# A minibinder for an AbiEii/AbiGii family toxin

The target is a nucleotidyl transferase AbiEii/AbiGii toxin family protein from Eggerthellaceae.

Target sequence: MLTKDQIYRYLSEMNDRLAAQNVAGEVVLCGGAVMALVYDARPSTKDVDALFAPTAVIRDIAKSMAEEHGLEEDWFNDAAKGFIDTSRMAFQDVVVFSHLRVRRPGDEEMLALKLASAREDSMDAKDALFLMELVEPESLERVYEIIEKHIPAPRLTPMASFFAQEIFARYKAGRTD

Starting binder: MSWREMVRLARSLSQEELEALVDFLGANVDDLTPEAREFYEMAKVQREYWRRYAAEFFERINQ

Modelled complex:
Amino acid sequence: MLTKDQIYRYLSEMNDRLAAQNVAGEVVLCGGAVMALVYDARPSTKDVDALFAPTAVIRDIAKSMAEEHGLEEDWFNDAAKGFIDTSRMAFQDVVVFSHLRVRRPGDEEMLALKLASAREDSMDAKDALFLMELVEPESLERVYEIIEKHIPAPRLTPMASFFAQEIFARYKAGRTD
Amino acid sequence: MSWREMVRLARSLSQEELEALVDFLGANVDDLTPEAREFYEMAKVQREYWRRYAAEFFERINQ
């Protein structure tokens, strides 16, 4: 498990290694890493799931760091790259080092990504509810608009509609106490 | 028909209408067009949502 402070220190170290090679890199954090590092909504996450470039350089750095720090081989990975369409996202800076720019999806984009993954495990449900409370959509139709805006049509599933309905119902119930 | 339009249509049906429609489409699944098949998958998921919601409400009023 990786804490907020560990994620930051490892990103800082990744910057130092890029600087040593005189290479500029970019990382877009996804999933649980954003929840932990940016939102403080989790104390830790299993891995850092990210989009990154230059791909080969950063992958090699991450592999070397895993060996040196005793981290899991996939502590830093791009498993979500096939799920994210960057043309539908507005990214914002998390931290900008000398040779590494670290960005993340915006709040609505994060909500859309979480709902579209449609996993009803307890952690994904908690994340989705947190993001919905942050975004404060006025209606379920607005939630569907957010999903459709940021998630390409081939990746939209019936299960995403189920999950969105459930999370919105929980959000509304929490506001009417 | 877009994903959002399919969701809206499935949600517009009463639970009784949705159950009947899903049963009908399922009995004829091999004859469905690709668009009808996409809607059938949406309708099945919406049916499951209403079944779960109704069960939870029933449990609450019987406590």

Every structure and binding outcome described here is a computed prediction, and none comes from an experiment.

## Side chains on the first and third helices

The first step changes the binder's glutamine 46 to threonine. Gln46, on helix 3, forms a hydrogen bond with the target's Gln165 (all residues numbered above 100 are the target's). The variant is predicted to bind far worse and finds no reliable placement. Threonine is probably too short to reach the same partner. The starting design remains the template, the best design so far, on which each mutation is made.

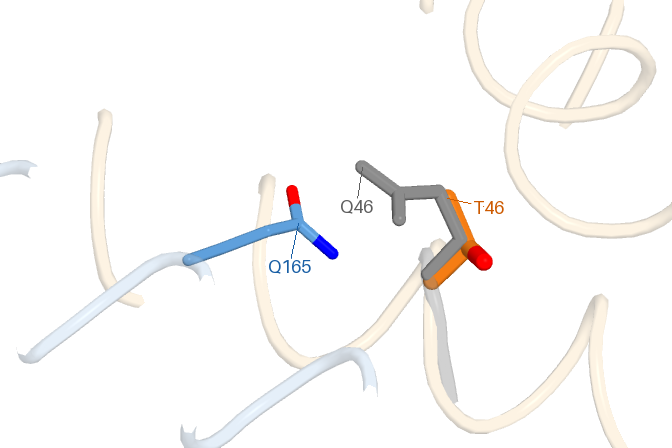
Glutamine 46 to threonine beside target Gln165, with the old side chain gray, the new one orange and the target blue. In every panel, a dashed line is a polar contact in that particular model; the discussion ignores those that don't recur across predictions.

On helix 1, the next mutation is arginine 4 to alanine. Arg4 lies against Tyr144 and forms salt bridges with Glu141, Glu145 and Glu148. The calculation strongly disfavors the change and yields no dependable complex. Alanine removes both the charge and most of the side chain, so this step cannot tell which matters.

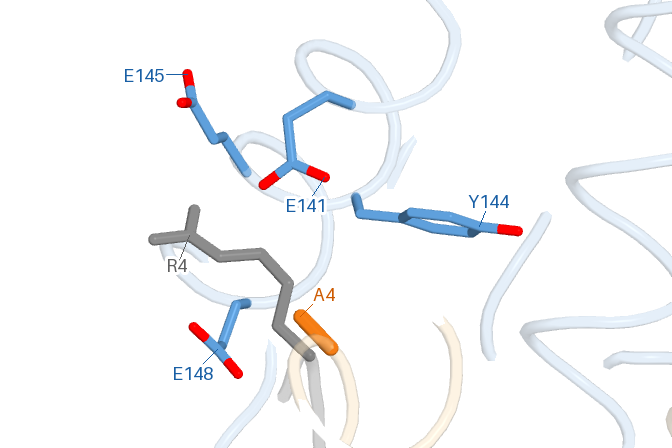
Arginine 4 to alanine, with target Glu141, Tyr144, Glu145 and Glu148.

Changing tyrosine 49 to leucine replaces a helix 3 ring that rests on Phe162, Gln165 and Glu166. The modelled interaction gets much weaker, and the binder's position becomes uncertain. In this template, the broad ring may supply packing that a smaller side chain cannot.

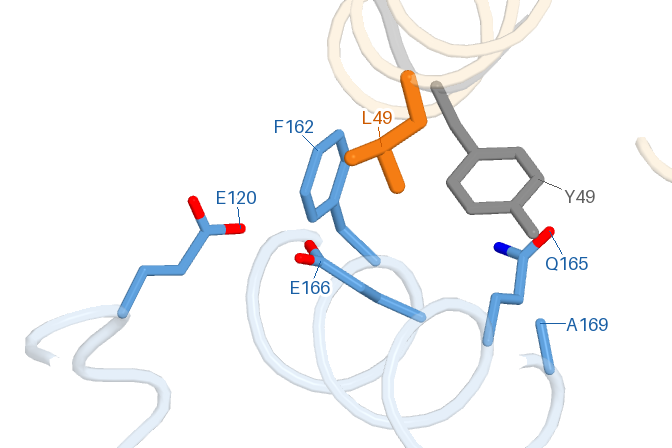
Tyrosine 49 to leucine near target Phe162, Gln165 and Glu166.

Earlier in the same helix, methionine 42 to histidine alters a residue that touches Pro158. This variant is predicted to bind better and becomes the template. His42 touches the same proline, so the contacts alone do not explain the gain, although a flat imidazole may sit more snugly against the proline ring than a flexible methionine does.

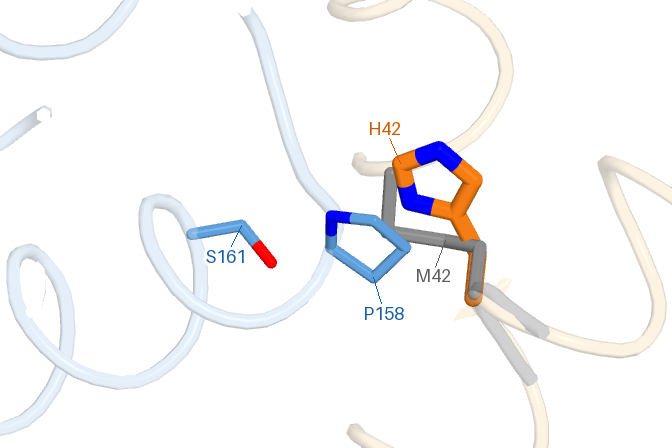
Methionine 42 to histidine, with target Pro158 and Ser161.

## Along the face of helix 1

The next step takes arginine 11 to valine. In the template, Arg11 lies across Leu140 and Tyr144 and hydrogen bonds to Gln165. The mutation is expected to hurt badly, and no convincing bound arrangement emerges. A likely reason is that arginine offers both a long stem for packing and a polar tip, while valine has neither.

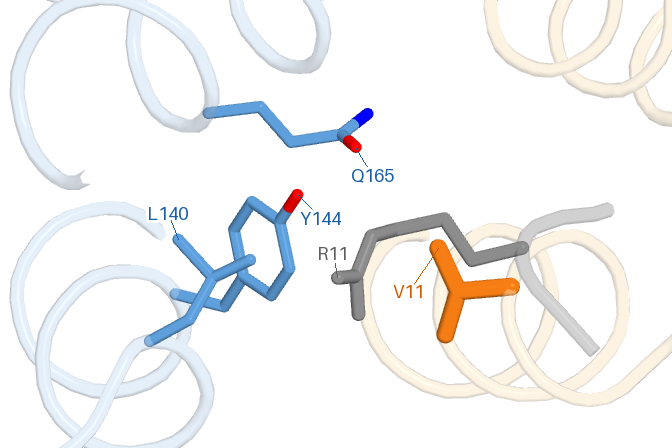
Arginine 11 to valine, with target Leu140, Tyr144 and Gln165.

Near the binder's amino terminus, the mutation is tryptophan 3 to aspartate. Trp3 nestles among Tyr144, Ile147, Leu156, Ala160 and Ser161 and makes a hydrogen bond to the backbone of Thr157. The change is predicted to weaken binding severely, leaving the complex poorly defined. A small, charged carboxylate is presumably ill suited to this largely nonpolar pocket.

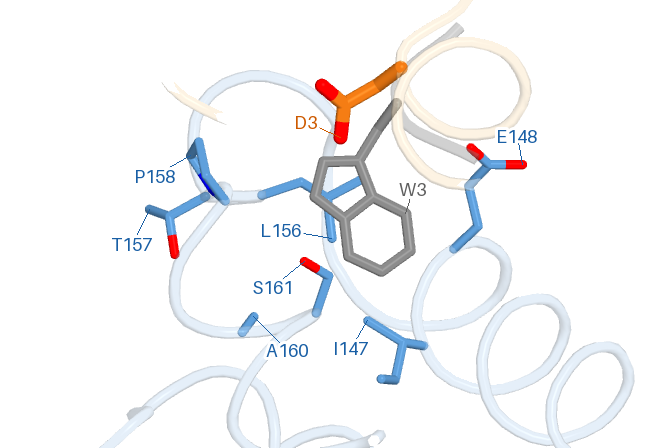
Tryptophan 3 to aspartate among target Ile147, Leu156, Thr157, Ala160 and Ser161.

Arginine 8 to proline replaces a residue that forms a salt bridge with Glu141. The calculation heavily disfavors it and cannot place the binder with confidence. Proline lacks the amide hydrogen that a helix needs, so distortion of helix 1 may matter more than the lost charge.

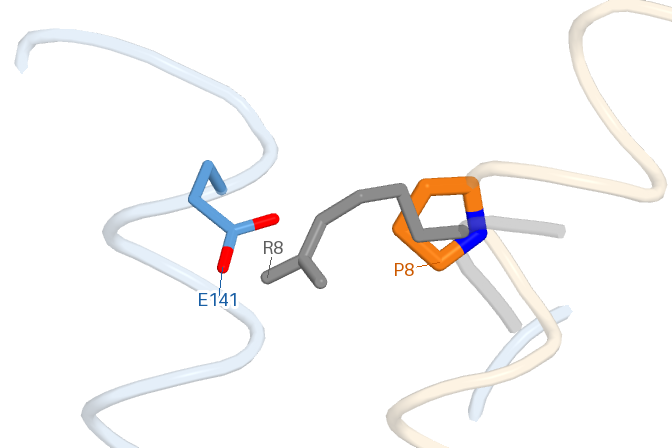
Arginine 8 to proline beside target Glu141.

## The acidic patches and the tryptophan pocket

On helix 3, arginine 52 to histidine changes a side chain that pairs with Glu120 and Glu166 and leans on Phe162. The variant is predicted to bind worse. His52 only grazes Glu166, and the binder's Tyr49 loses its own contact with that glutamate. Shorter and mostly uncharged, histidine seems unable to engage the two carboxylates.

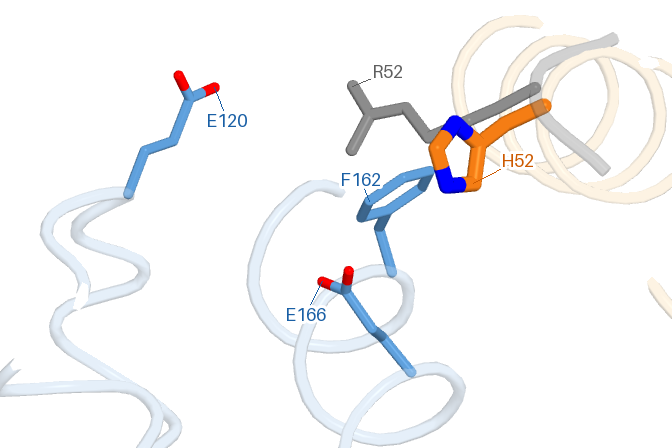
Arginine 52 to histidine, with target Glu120, Phe162 and Glu166.

Tryptophan 3 to isoleucine returns to the pocket lined by Tyr144, Ile147 and Leu156. The modelled interaction gets far weaker, with no trustworthy binding geometry. Taken with the aspartate result, this suggests that a nonpolar side chain is not enough: the pocket probably needs the size of the indole, its hydrogen bond to Thr157, or both.

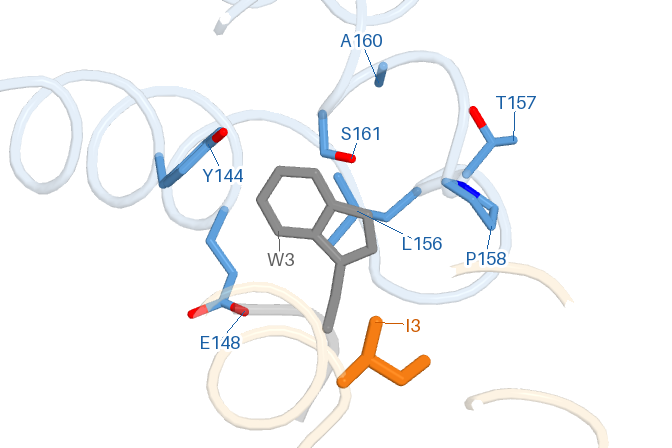
Tryptophan 3 to isoleucine among target Tyr144, Leu156, Thr157, Ala160 and Ser161.

Next comes arginine 4 to methionine. In this template Arg4 lies along Glu141, Tyr144, Glu145 and Glu148, with salt bridges to Glu141 and Glu148. Predicted binding is about the same, and the template stays. Met4 touches all four residues and keeps a backbone hydrogen bond to Glu148, while Trp3 gains packing against Thr157 and Arg11 leaves Leu140. The salt bridges appear dispensable, which points to lost packing as alanine's problem.

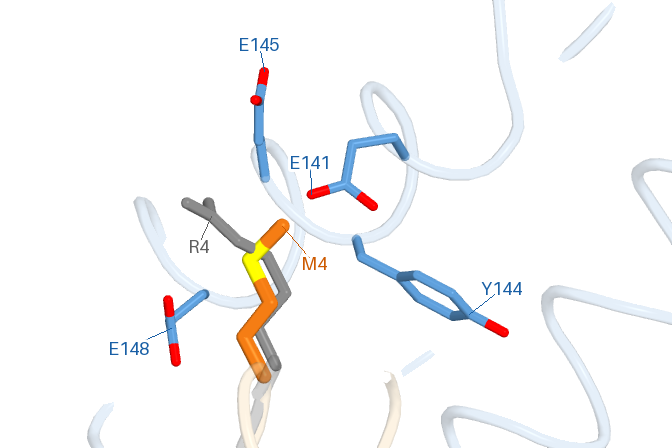
Arginine 4 to methionine, with target Glu141, Tyr144, Glu145 and Glu148.

One helical turn along, arginine 8 to asparagine revisits the other salt bridge to Glu141. The calculation shows no real preference, so Arg8 is retained. Asn8 forms a hydrogen bond with the same glutamate. A neutral polar contact seems sufficient, consistent with proline having disturbed the backbone.

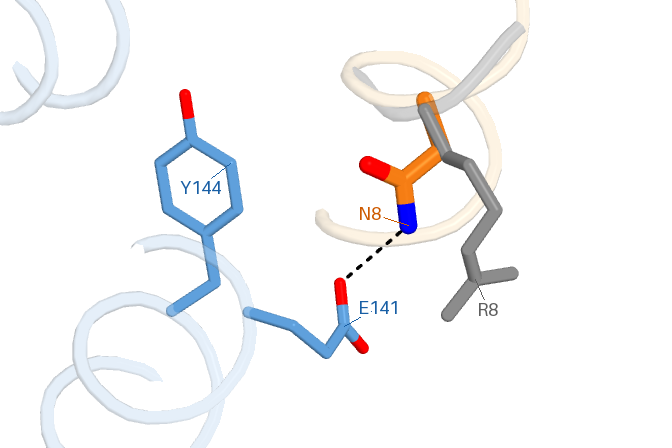
Arginine 8 to asparagine, with target Glu141 and Tyr144.

Arginine 4 to lysine again changes the residue spanning Tyr144 and the three nearby glutamates. It is predicted to weaken binding sharply, and the binder has no well-defined position. Positive charge alone evidently does not satisfy this site. Lysine may pack less well here than arginine or methionine, but there are no reliable contacts to explain so large a loss.

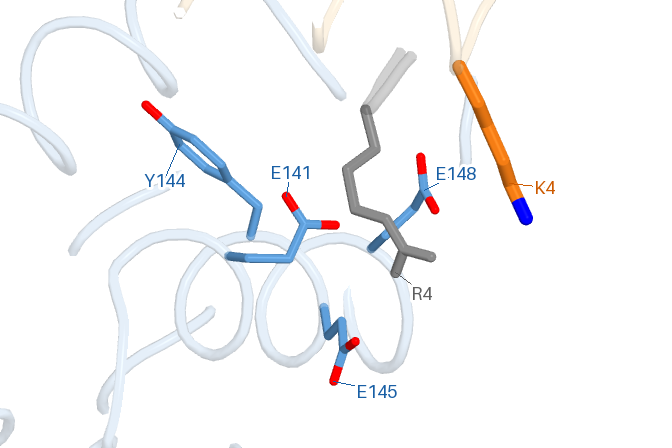
Arginine 4 to lysine, with target Glu141, Tyr144, Glu145 and Glu148.

Against the same tyrosine and glutamates, the following step changes arginine 4 to isoleucine. The calculation favors it, and Ile4 joins His42 in the template. Ile4 gives up Glu141 and the salt bridges but keeps Tyr144, Glu145 and Glu148, including the backbone hydrogen bond. Its neighbor Trp3 gains packing against Thr157 and Glu148 and a backbone hydrogen bond to the latter, while Arg11 loses touch with Leu140. A compact hydrocarbon may let this end of the helix settle more closely.

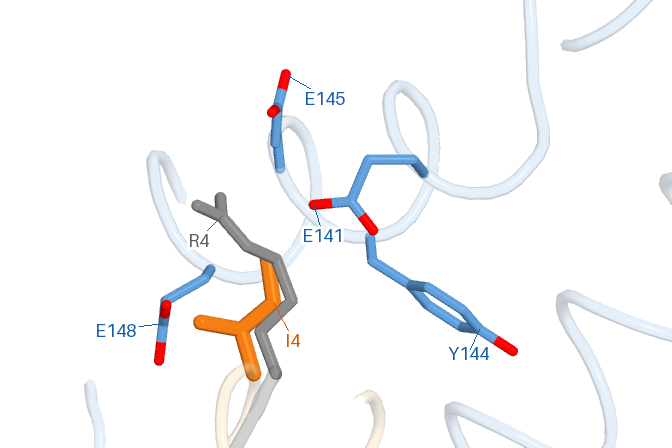
Arginine 4 to isoleucine, with target Glu141, Tyr144, Glu145 and Glu148.

## Helix 3 and the surface around target Phe162

Glutamine 46 to histidine puts a ring at the position that hydrogen bonds to Gln165. The variant is predicted to bind much worse. His46 rests on Pro158 and Phe162 instead, and the surrounding contacts shift. Val45 and Arg52 lose Phe162 and Tyr49 loses Gln165, though new contacts form, including Trp50 with Phe162. As with threonine, the likely cause is loss of a hydrogen bond that helps align helix 3.

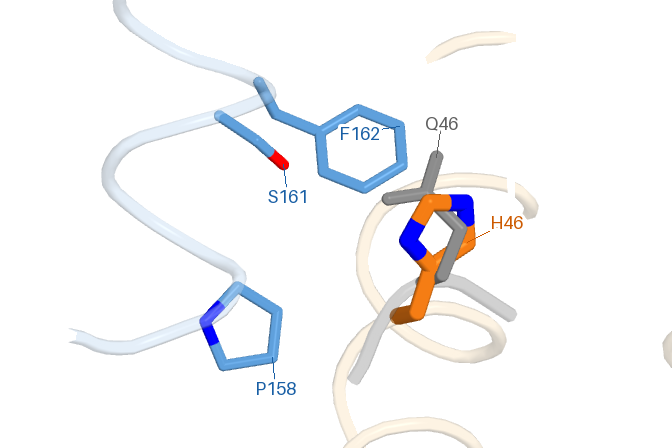
Glutamine 46 to histidine, with target Pro158, Ser161 and Phe162.

Glutamate 41 to methionine alters a residue that just brushes Pro158. The modelled interaction is essentially unchanged, and the mutation is not kept. Met41 makes the same glancing contact, suggesting that this position is too peripheral for the exchange to count.

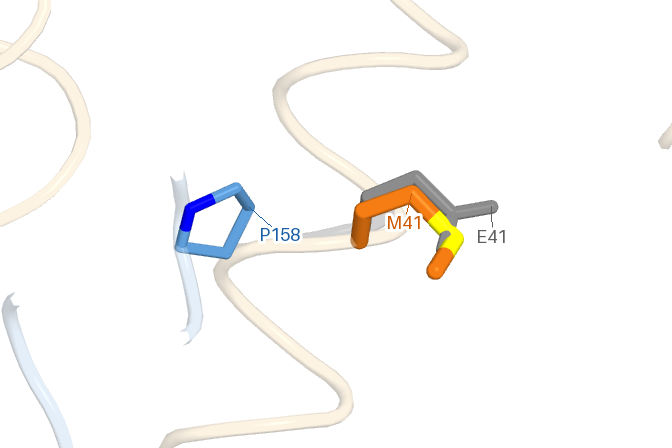
Glutamate 41 to methionine beside target Pro158.

The next mutation is arginine 52 to aspartate. Arg52 now touches Phe162 and forms a salt bridge with Glu166. The change is expected to hurt greatly, and no credible complex results. Like histidine, aspartate lacks arginine's reach, and its negative charge probably adds repulsion from Glu166 and Glu120.

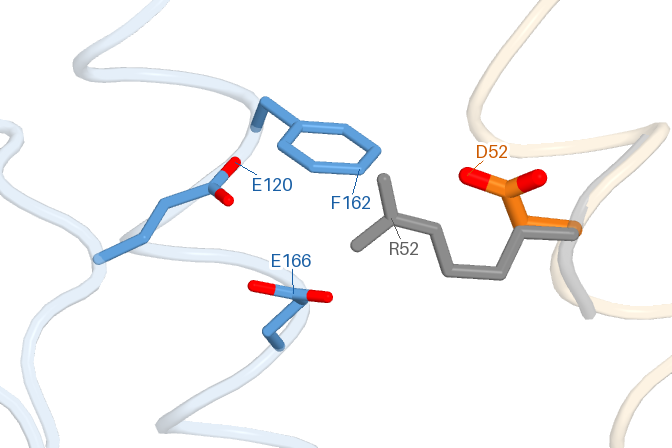
Arginine 52 to aspartate, with target Glu120, Phe162 and Glu166.

Toward the end of helix 3, arginine 60 to glutamate reverses the charge of a residue with no persistent target contact. The mutation is predicted to strengthen binding and enters the template. Glu60 has no stable partner at this step either, but the binder's Tyr53 now lies against Glu166 and hydrogen bonds to it. The effect may be indirect, through altered electrostatics or a small shift of the helix.

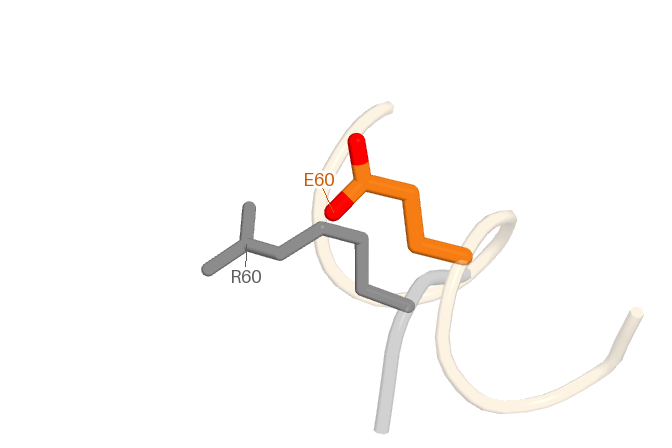
Arginine 60 to glutamate, with no target residue near enough to be drawn.

Tyrosine 49 to phenylalanine removes the hydroxyl from the ring that covers Phe162, Gln165 and Glu166. The modelled interaction gets stronger, and Phe49 is carried forward. Its partners are unchanged, but Arg11 regains Leu140, Tyr53 reaches Phe162 and Phe57 meets Ala169, while Arg52 loses its salt bridge to Glu166. Without a hydroxyl to accommodate, the helix may lie closer to the target.

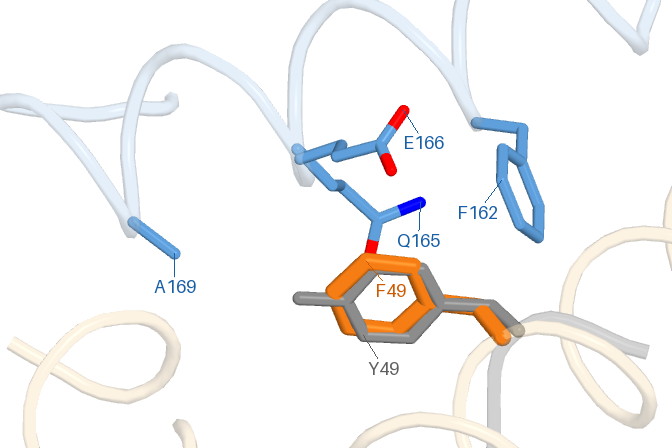
Tyrosine 49 to phenylalanine, with target Phe162, Gln165, Glu166 and Ala169.

Phenylalanine 49 to leucine places an aliphatic side chain where the ring meets those same three target residues. Predicted binding hardly changes, and the template keeps Phe49. Leu49 holds Phe162 and Gln165 but not Glu166. Among other shifts, Arg52 recovers its salt bridge and Arg11 loses its hydrogen bond to Gln165. Leucine is strongly disfavored by the calculation in the starting design, so its tolerance here probably reflects support from the intervening mutations.

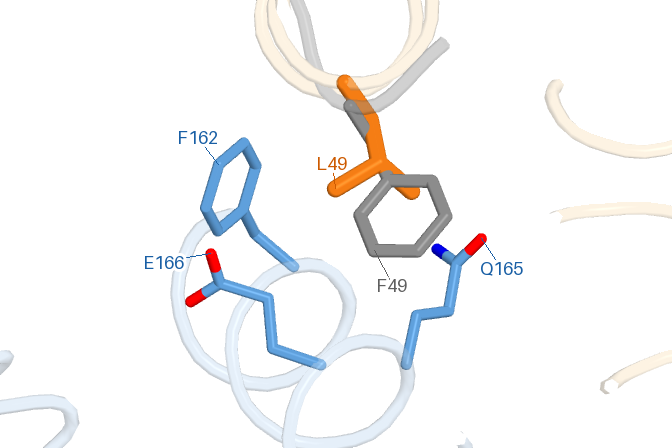
Phenylalanine 49 to leucine, with target Phe162, Gln165 and Glu166.

## The interface as a whole

The best design of the series carries Ile4, His42, Phe49 and Glu60. It is predicted to bind far better than the starting design, with a confidently modelled interface.

Final binder: MSWIEMVRLARSLSQEELEALVDFLGANVDDLTPEAREFYEHAKVQREFWRRYAAEFFEEINQ

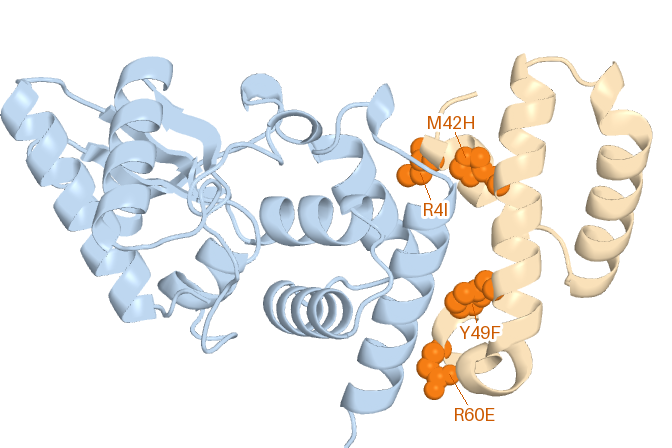
The final complex, with the target pale blue, the binder pale orange and the side chains that differ from the start as orange spheres.

On binder helix 1, the predictions favor tryptophan at position 3, filling the pocket beside target Ile147 and Leu156, and arginine at 11, reaching across Tyr144 to Gln165. Position 4 does best with isoleucine despite its acidic surroundings, and also accepts methionine or arginine. Position 8 can meet Glu141 with either arginine or asparagine.

On helix 3, they favor histidine at 42 against Pro158, glutamine at 46 for its hydrogen bond to Gln165, and arginine at 52 beside Phe162. Position 49 prefers phenylalanine to tyrosine, with leucine comparable only in the later template. Glutamate is favored over arginine at 60, which in the final model lies against Ala169, Lys172 and Ala173. Val7, Val45, Glu48, Tyr53, Phe57 and Ile61 also touch the target, but their preferences are untested.

The calculations argue against smaller side chains at 3 and 11, alanine or lysine at 4, proline at 8, threonine or histidine at 46, and short or acidic residues at 52. Overall, they favor close packing and a few well-placed hydrogen bonds over pairing every target glutamate with a positive charge.